The target is a GOLD domain-containing protein from Flavobacteriia: MKKIAALIGIFLLVVSCSPENDEPNVNYELVPIQNVIIGDELYFGDENIITIQYSRPTTCHGFNGFVYEKDDFTRTIGVQNYVVENADCQAVTGEVIEKDFVFQPTATGMYTFKFWQGKDASGNNIFLELQREVIIQ

The starting binder is a nanobody, numbered sequentially rather than by an antibody scheme: EVQLVESGGRLVRTGGSLRLSCAASGSTVSSYIVGWFRQAPGKEREVVALLWGFTGRTWHADFVKGRFTISRDNAKNTVYLQMNSLKPEDTAVYYCAMKGFLNGKEYWGQGTQVTVSS

The predicted pose of the binder on its target:
Amino acid sequence: MKKIAALIGIFLLVVSCSPENDEPNVNYELVPIQNVIIGDELYFGDENIITIQYSRPTTCHGFNGFVYEKDDFTRTIGVQNYVVENADCQAVTGEVIEKDFVFQPTATGMYTFKFWQGKDASGNNIFLELQREVIIQ
Amino acid sequence: EVQLVESGGRLVRTGGSLRLSCAASGSTVSSYIVGWFRQAPGKEREVVALLWGFTGRTWHADFVKGRFTISRDNAKNTVYLQMNSLKPEDTAVYYCAMKGFLNGKEYWGQGTQVTVSS
Repeated sequence: MKKIAALIGIFLLVVSCSPENDEPNVNYELVPIQNVIIGDELYFGDENIITIQYSRPTTCHGFNGFVYEKDDFTRTIGVQNYVVENADCQAVTGEVIEKDFVFQPTATGMYTFKFWQGKDASGNNIFLELQREVIIQ
Repeated sequence: EVQLVESGGRLVRTGGSLRLSCAASGSTVSSYIVGWFRQAPGKEREVVALLWGFTGRTWHADFVKGRFTISRDNAKNTVYLQMNSLKPEDTAVYYCAMKGFLNGKEYWGQGTQVTVSS
């Protein structure tokens, strides 16, 4: 409807807005997740460790945390790296970095996890998608 | 559930200052694009300022640049709009909203009224 479409359109337009003045020597980017290690069942009220495996593109990349988005029983996760600019960056091959994501659910049920793995040729996000039930231990 | 609650809107005089707060619950602002929007009676809603939670970078509309500043306090999971040098044309309902980078899901607050008197 017109009001809903206008609100969605406003946010779509602001995605094209440029941030004001960045610091010249640091940037940020998402890096694709290669694999995850996750238990067959997850536990309500507990710290459930999900191990995220990824590779950094260059020696100037470092781990800066996770993007973590919630929508009902869907959890979308991405890996953020900082990138040091104006440095002698070398390509990195064969390295696998592991970082633990702590999942602490507040509801039981079937969860869908979407782990960001980059973009396809059309620019659409690629996700590793899996389901796990959260139960009481 | 993710929820946003705005507060701080009130009547102020022209030239005055006011700080709006947007408290988020159910998720962290650091994972979202967060924004302040406003709507005056009979007008379309317009974007005032944005903060990319992922990077901490900000953007401000030209009509508020130099007067309004968006900021956040991650420990309180709260986003602010500091409004200085207020003008009668700043009178509006101000809304906090946030949008997921990856899932595109939008969350909106109920709004807070700001009224600037001559």

The site has two main parts. A target helix presents L7, I8, I10 and F11 to the nanobody's framework and CDR3, while target strands carrying N27 to L30, V67 to D71 and Q80 meet the CDR loops. All structures and binding effects here are computed, and none is measured.

The mutant I33S+A97M+E106Y is expected to be a much weaker binder than the start. Originally, binder A97 and E106 lie against target F11, E106 also meets I8, and binder I33 grazes F11. The mutant has no reliable pose. Larger side chains may crowd the helix, but no single swap can be blamed.

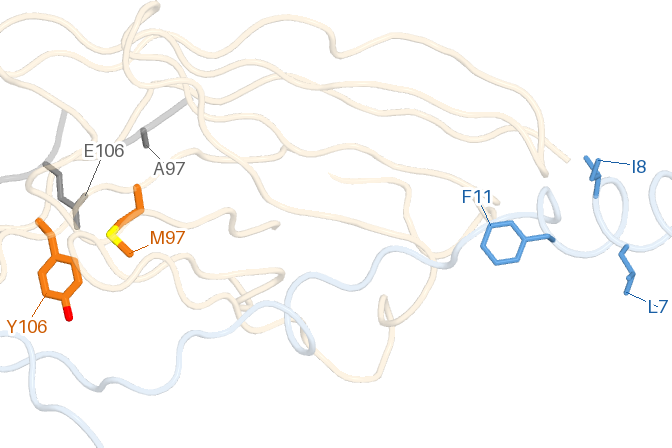
E106Y and A97M beside target L7, I8 and F11, with old side chains gray, new ones orange and target residues blue. Here and below, any dashes link polar atoms that lie close in one sampled model; some don't hold up in repeat predictions, and the text doesn't count them.

E106F alone is predicted to diminish binding. The ring touches target I8 and F11 as the glutamate does, and CDR2 gains contacts with target V14 and V15. However, binder S31 leaves Y68, F37 leaves I10, and F54 loses its backbone hydrogen bond to Q80. Fitting a ring here may strain the rest of the interface.

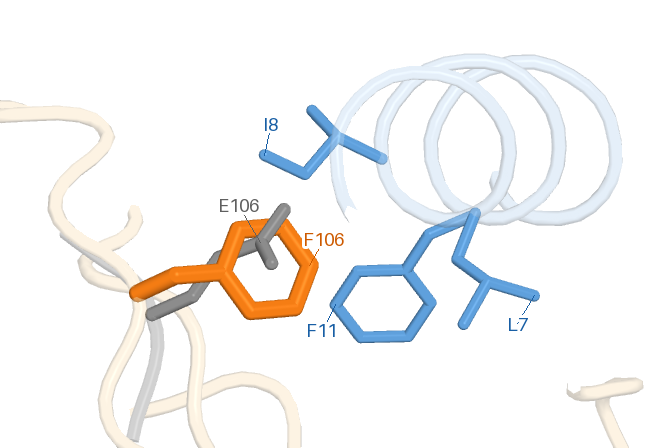
E106F beside target L7, I8 and F11.

L102V is predicted to be harmful. The CDR3 leucine nestles among target V67, E69, T76 and W116, with its backbone hydrogen-bonded to E69. With valine, the nanobody cannot be placed with confidence. The shorter, beta-branched side chain probably fails to fill this largely hydrophobic pocket.

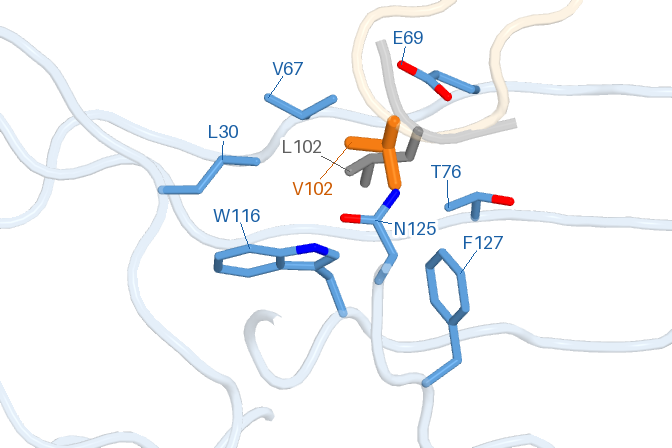
L102V among target V67, E69, T76, W116 and F127.

R57I is predicted to be harmless but no improvement, so the start remains the parent sequence. This CDR2 position keeps touching target P19 and trades a hydrogen bond to N27 for packing against N21. Contacts elsewhere are both gained and lost, and the changes appear to cancel.

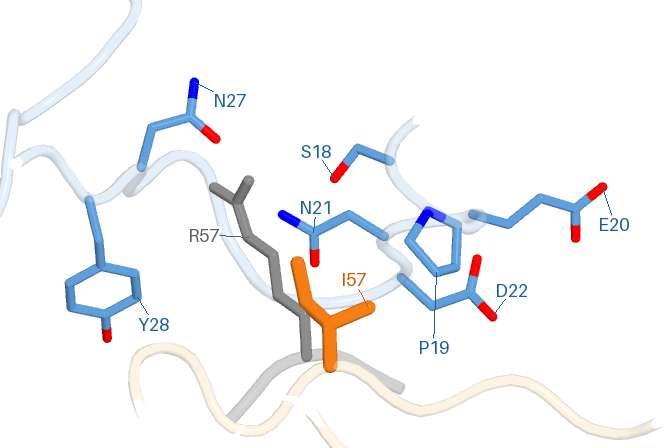
R57I near target P19, N21 and N27.

I33N+F54L+K99I is predicted to boost binding and becomes the parent sequence. The pose shifts. In CDR3, where K99 meets only target F11, I99 spreads across L7, I8 and F11, a natural match for a greasy helix face. Binder N33 now rests on F11. In CDR2, L54 gives up target V67 but keeps E29, L30 and Q80, including the backbone hydrogen bond. This mutant alone cannot divide the credit among its swaps.

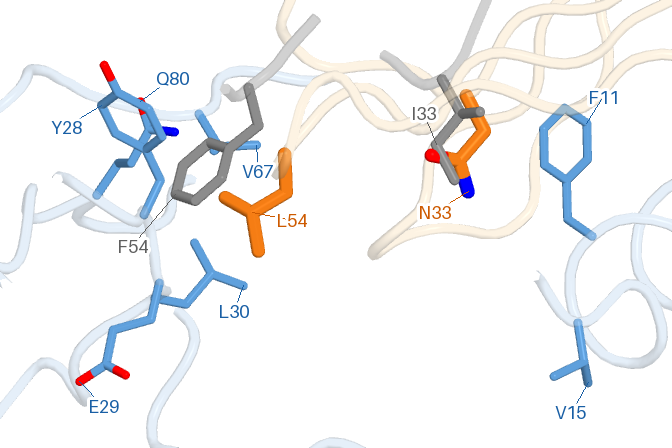
F54L and I33N with target F11, E29, L30, V67 and Q80.

W52G+L54Y+N103R is predicted to be severely damaging. In the parent sequence, binder W52 covers target F11 and V14 and hydrogen-bonds to the F11 backbone, L54 sits by Q80, and N103 makes a backbone hydrogen bond to E69. No dependable pose emerges for the mutant. Removing the tryptophan could leave a cavity against the helix, though the other swaps may also contribute.

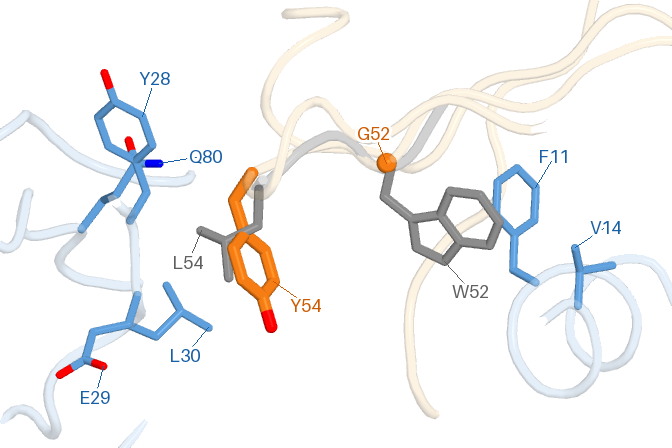
L54Y and W52G laid onto the parent pose, with target F11, V14, E29, L30 and Q80.

F101I is predicted to be advantageous and is carried forward. This CDR3 position keeps its backbone hydrogen bond to target E69 but stops touching V67, and binder Y32 loses its contacts with E69 and K70. These losses do not explain the gain; a smaller side chain may simply be easier to accommodate.

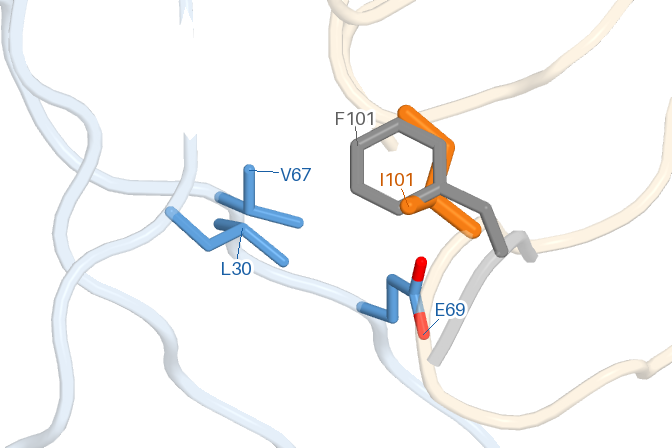
F101I beside target L30, V67 and E69.

The reversion N33I is predicted to be neutral, and the parent sequence keeps N33. Isoleucine touches target I8 in place of F11, and binder Y32 regains its contacts while others lapse. Since either residue serves here, the earlier joint gain more likely comes from positions 54 or 99.

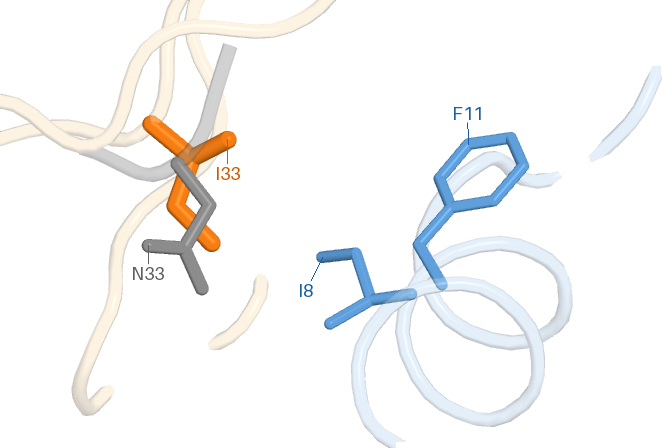
N33I beside target I8 and F11.

With L54Y, the nanobody is expected to be a weaker binder. Tyrosine reaches target Y28 and still touches Q80, but it loses E29, L30 and the backbone hydrogen bond to Q80. The ring seems too bulky to sit where leucine does.

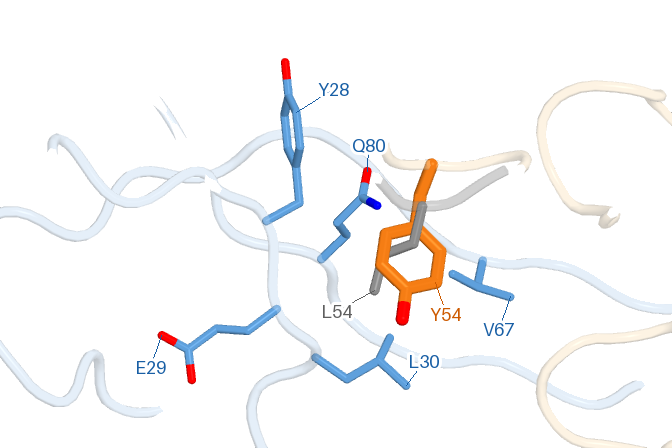
L54Y near target Y28, E29, L30 and Q80.

The reversion L54F is predicted to diminish binding. Phenylalanine lies against target V67 and Q80, forfeiting the same contacts as tyrosine. Tyrosine's hydroxyl is therefore unlikely to be the whole problem. This mutant isolates position 54 and shows that, in this background, the predictions prefer leucine to the original ring.

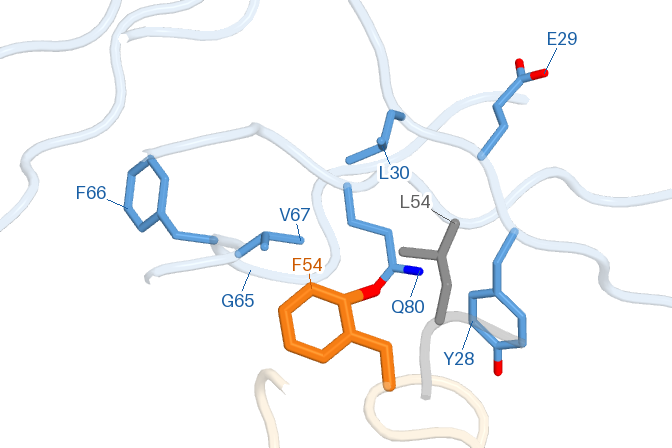
L54F near target E29, L30, V67 and Q80.

Y107N is predicted to be tolerated, without a gain, and is not kept. The CDR3 tyrosine hydrogen-bonds to the backbone of target K70, whereas asparagine makes no lasting contact. Binder Y32 picks up target E69. The hydrogen bond appears dispensable, or at least easily offset.

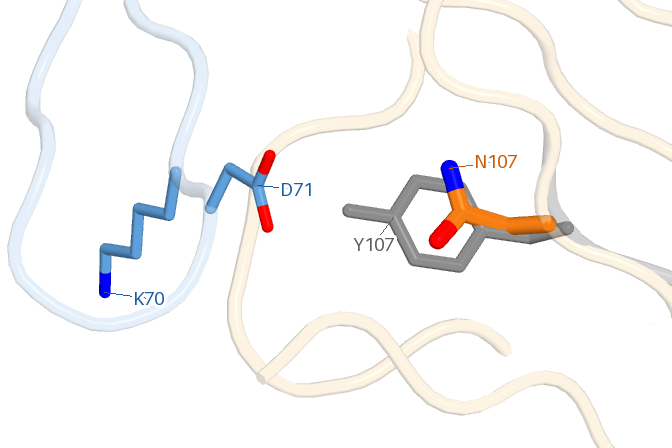
Y107N near target K70 and D71.

I101R is predicted to be damaging. The backbone hydrogen bond to target E69 survives, but binder L54 loses L30 and Y107 loses its bond to K70, while binder S27, Y32 and T55 gain contacts. Arginine forms no salt bridge with E69, so its length and charge may disturb its neighbours for little return.

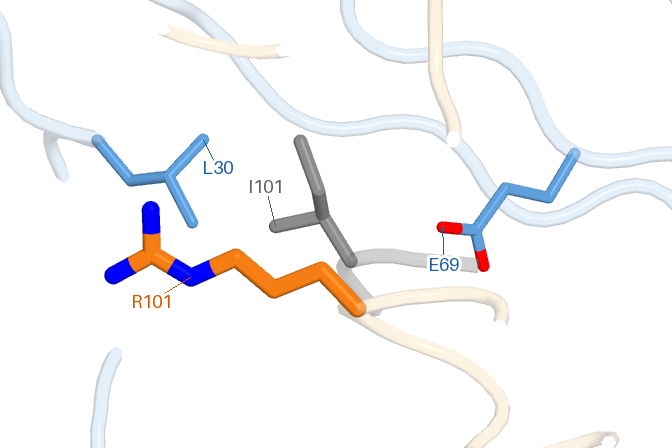
I101R beside target L30 and E69.

L54I+G56D+I101A is expected to bind about as well as the parent sequence, which stays unchanged. Binder I54 retains target E29, L30 and the backbone bond to Q80, and packs against V67 instead of Q80. Binder D56 only brushes target Y28, and A101 keeps the backbone bond to E69. This fits an aliphatic preference at 54 and a mainly backbone role at 101, although opposing effects could be hidden.

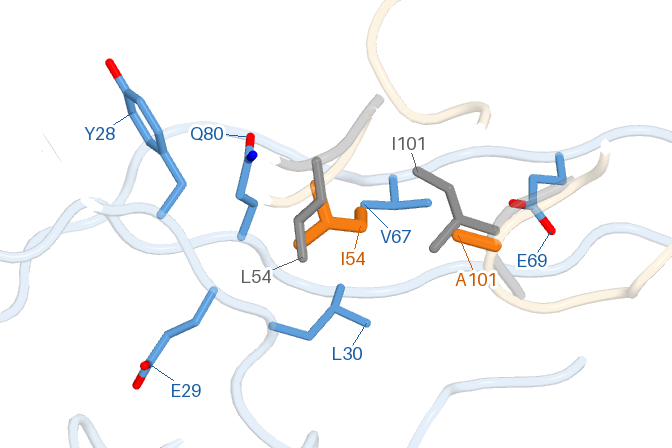
L54I and I101A with target E29, L30, V67, E69 and Q80.

Y107G is predicted to be harmful. The hydrogen bond to target K70 disappears and the nanobody adopts a different pose. Asparagine loses that bond without penalty, so the likelier cause is that flexible glycine loosens the base of CDR3.

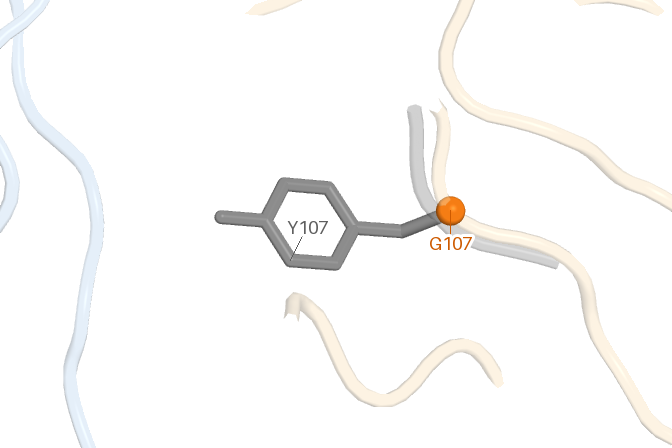
Y107G, with the parent binder laid onto the new pose and no target residue close enough to draw.

S31K is predicted to be helpful and joins the parent sequence. The CDR1 serine touches target V67 and hydrogen-bonds to the Y68 backbone. Lysine keeps V67, lies along Q80, and hydrogen-bonds instead to Q80 and the N64 backbone. Binder Y32 also gains E69, and I101 gains V67. Lysine's long hydrocarbon stem plausibly supplies packing while its amine reaches partners beyond serine's range.

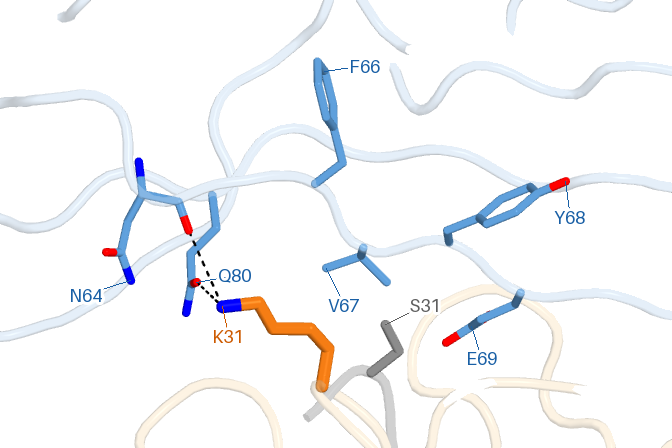
S31K among target N64, V67, Y68 and Q80.

Y107K is predicted to diminish binding sharply. Lysine loses the bond to target K70 and finds no stable partner, while binder F37 gains target I4. The contacts do not explain so large a drop. Repulsion from K70 is a possible cause, and would fit the earlier tolerance of uncharged asparagine.

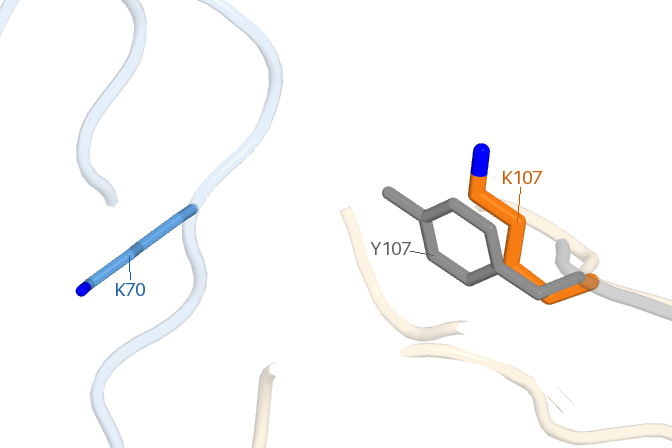
Y107K near target K70.

The mutant E106V is expected to be a far weaker binder. In the current pose, the glutamate lies against target K3, I4 and L7 and hydrogen-bonds to the I4 backbone. Valine touches only I8, and binder G26, Y32 and F37 lose their holds on target K70, E69 and I10. A carboxylate probably suits the start of this helix, with its free backbone amides and nearby lysine, in a way that valine cannot.

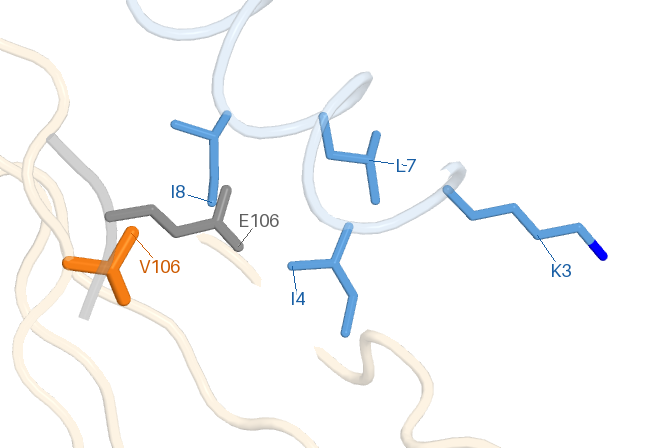
E106V beside target K3, I4, L7 and I8.

The best design overall carries S31K+I33N+F54L+K99I+F101I and is expected to be a much stronger binder than the start, with a confidently modelled interface: EVQLVESGGRLVRTGGSLRLSCAASGSTVSKYNVGWFRQAPGKEREVVALLWGLTGRTWHADFVKGRFTISRDNAKNTVYLQMNSLKPEDTAVYYCAMIGILNGKEYWGQGTQVTVSS

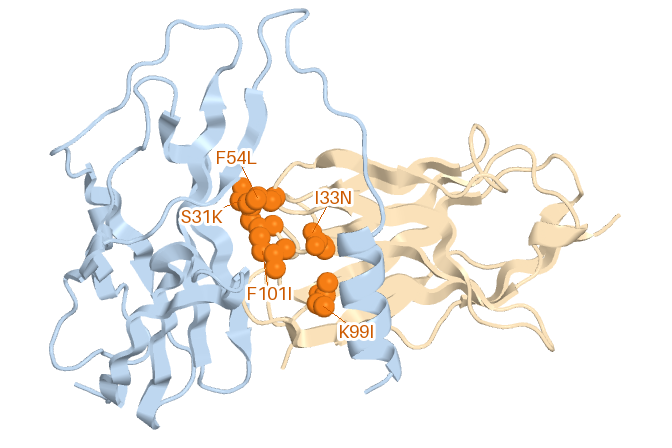
The final complex, with the target pale blue, the binder pale orange and the side chains that differ from the start as orange spheres.

The predictions favor a binder that covers the target's hydrophobic helix while hydrogen-bonding to its strands. On the helix side, binder F37, V47, L50, W52 and I99 supply a nonpolar surface for target L7, I8, I10, F11 and neighbouring V14, although none of these binder positions is tested alone. Glutamate is preferred at binder 106, by the start of the helix, while 33 accepts asparagine or isoleucine.

On the strand side, the backbone of binder 101 to 103 holds target E69, and binder K105 pairs with D71. The favored side chains are leucine at 102 to reach toward target W116, an aliphatic residue such as leucine at 54, isoleucine at 101, and lysine at 31 to reach target N64 and Q80. Position 107 takes tyrosine or asparagine. The predictions argue against aromatic rings at 54, shortening 102 to valine, arginine at 101, hydrophobic replacements at 106, and glycine or lysine at 107.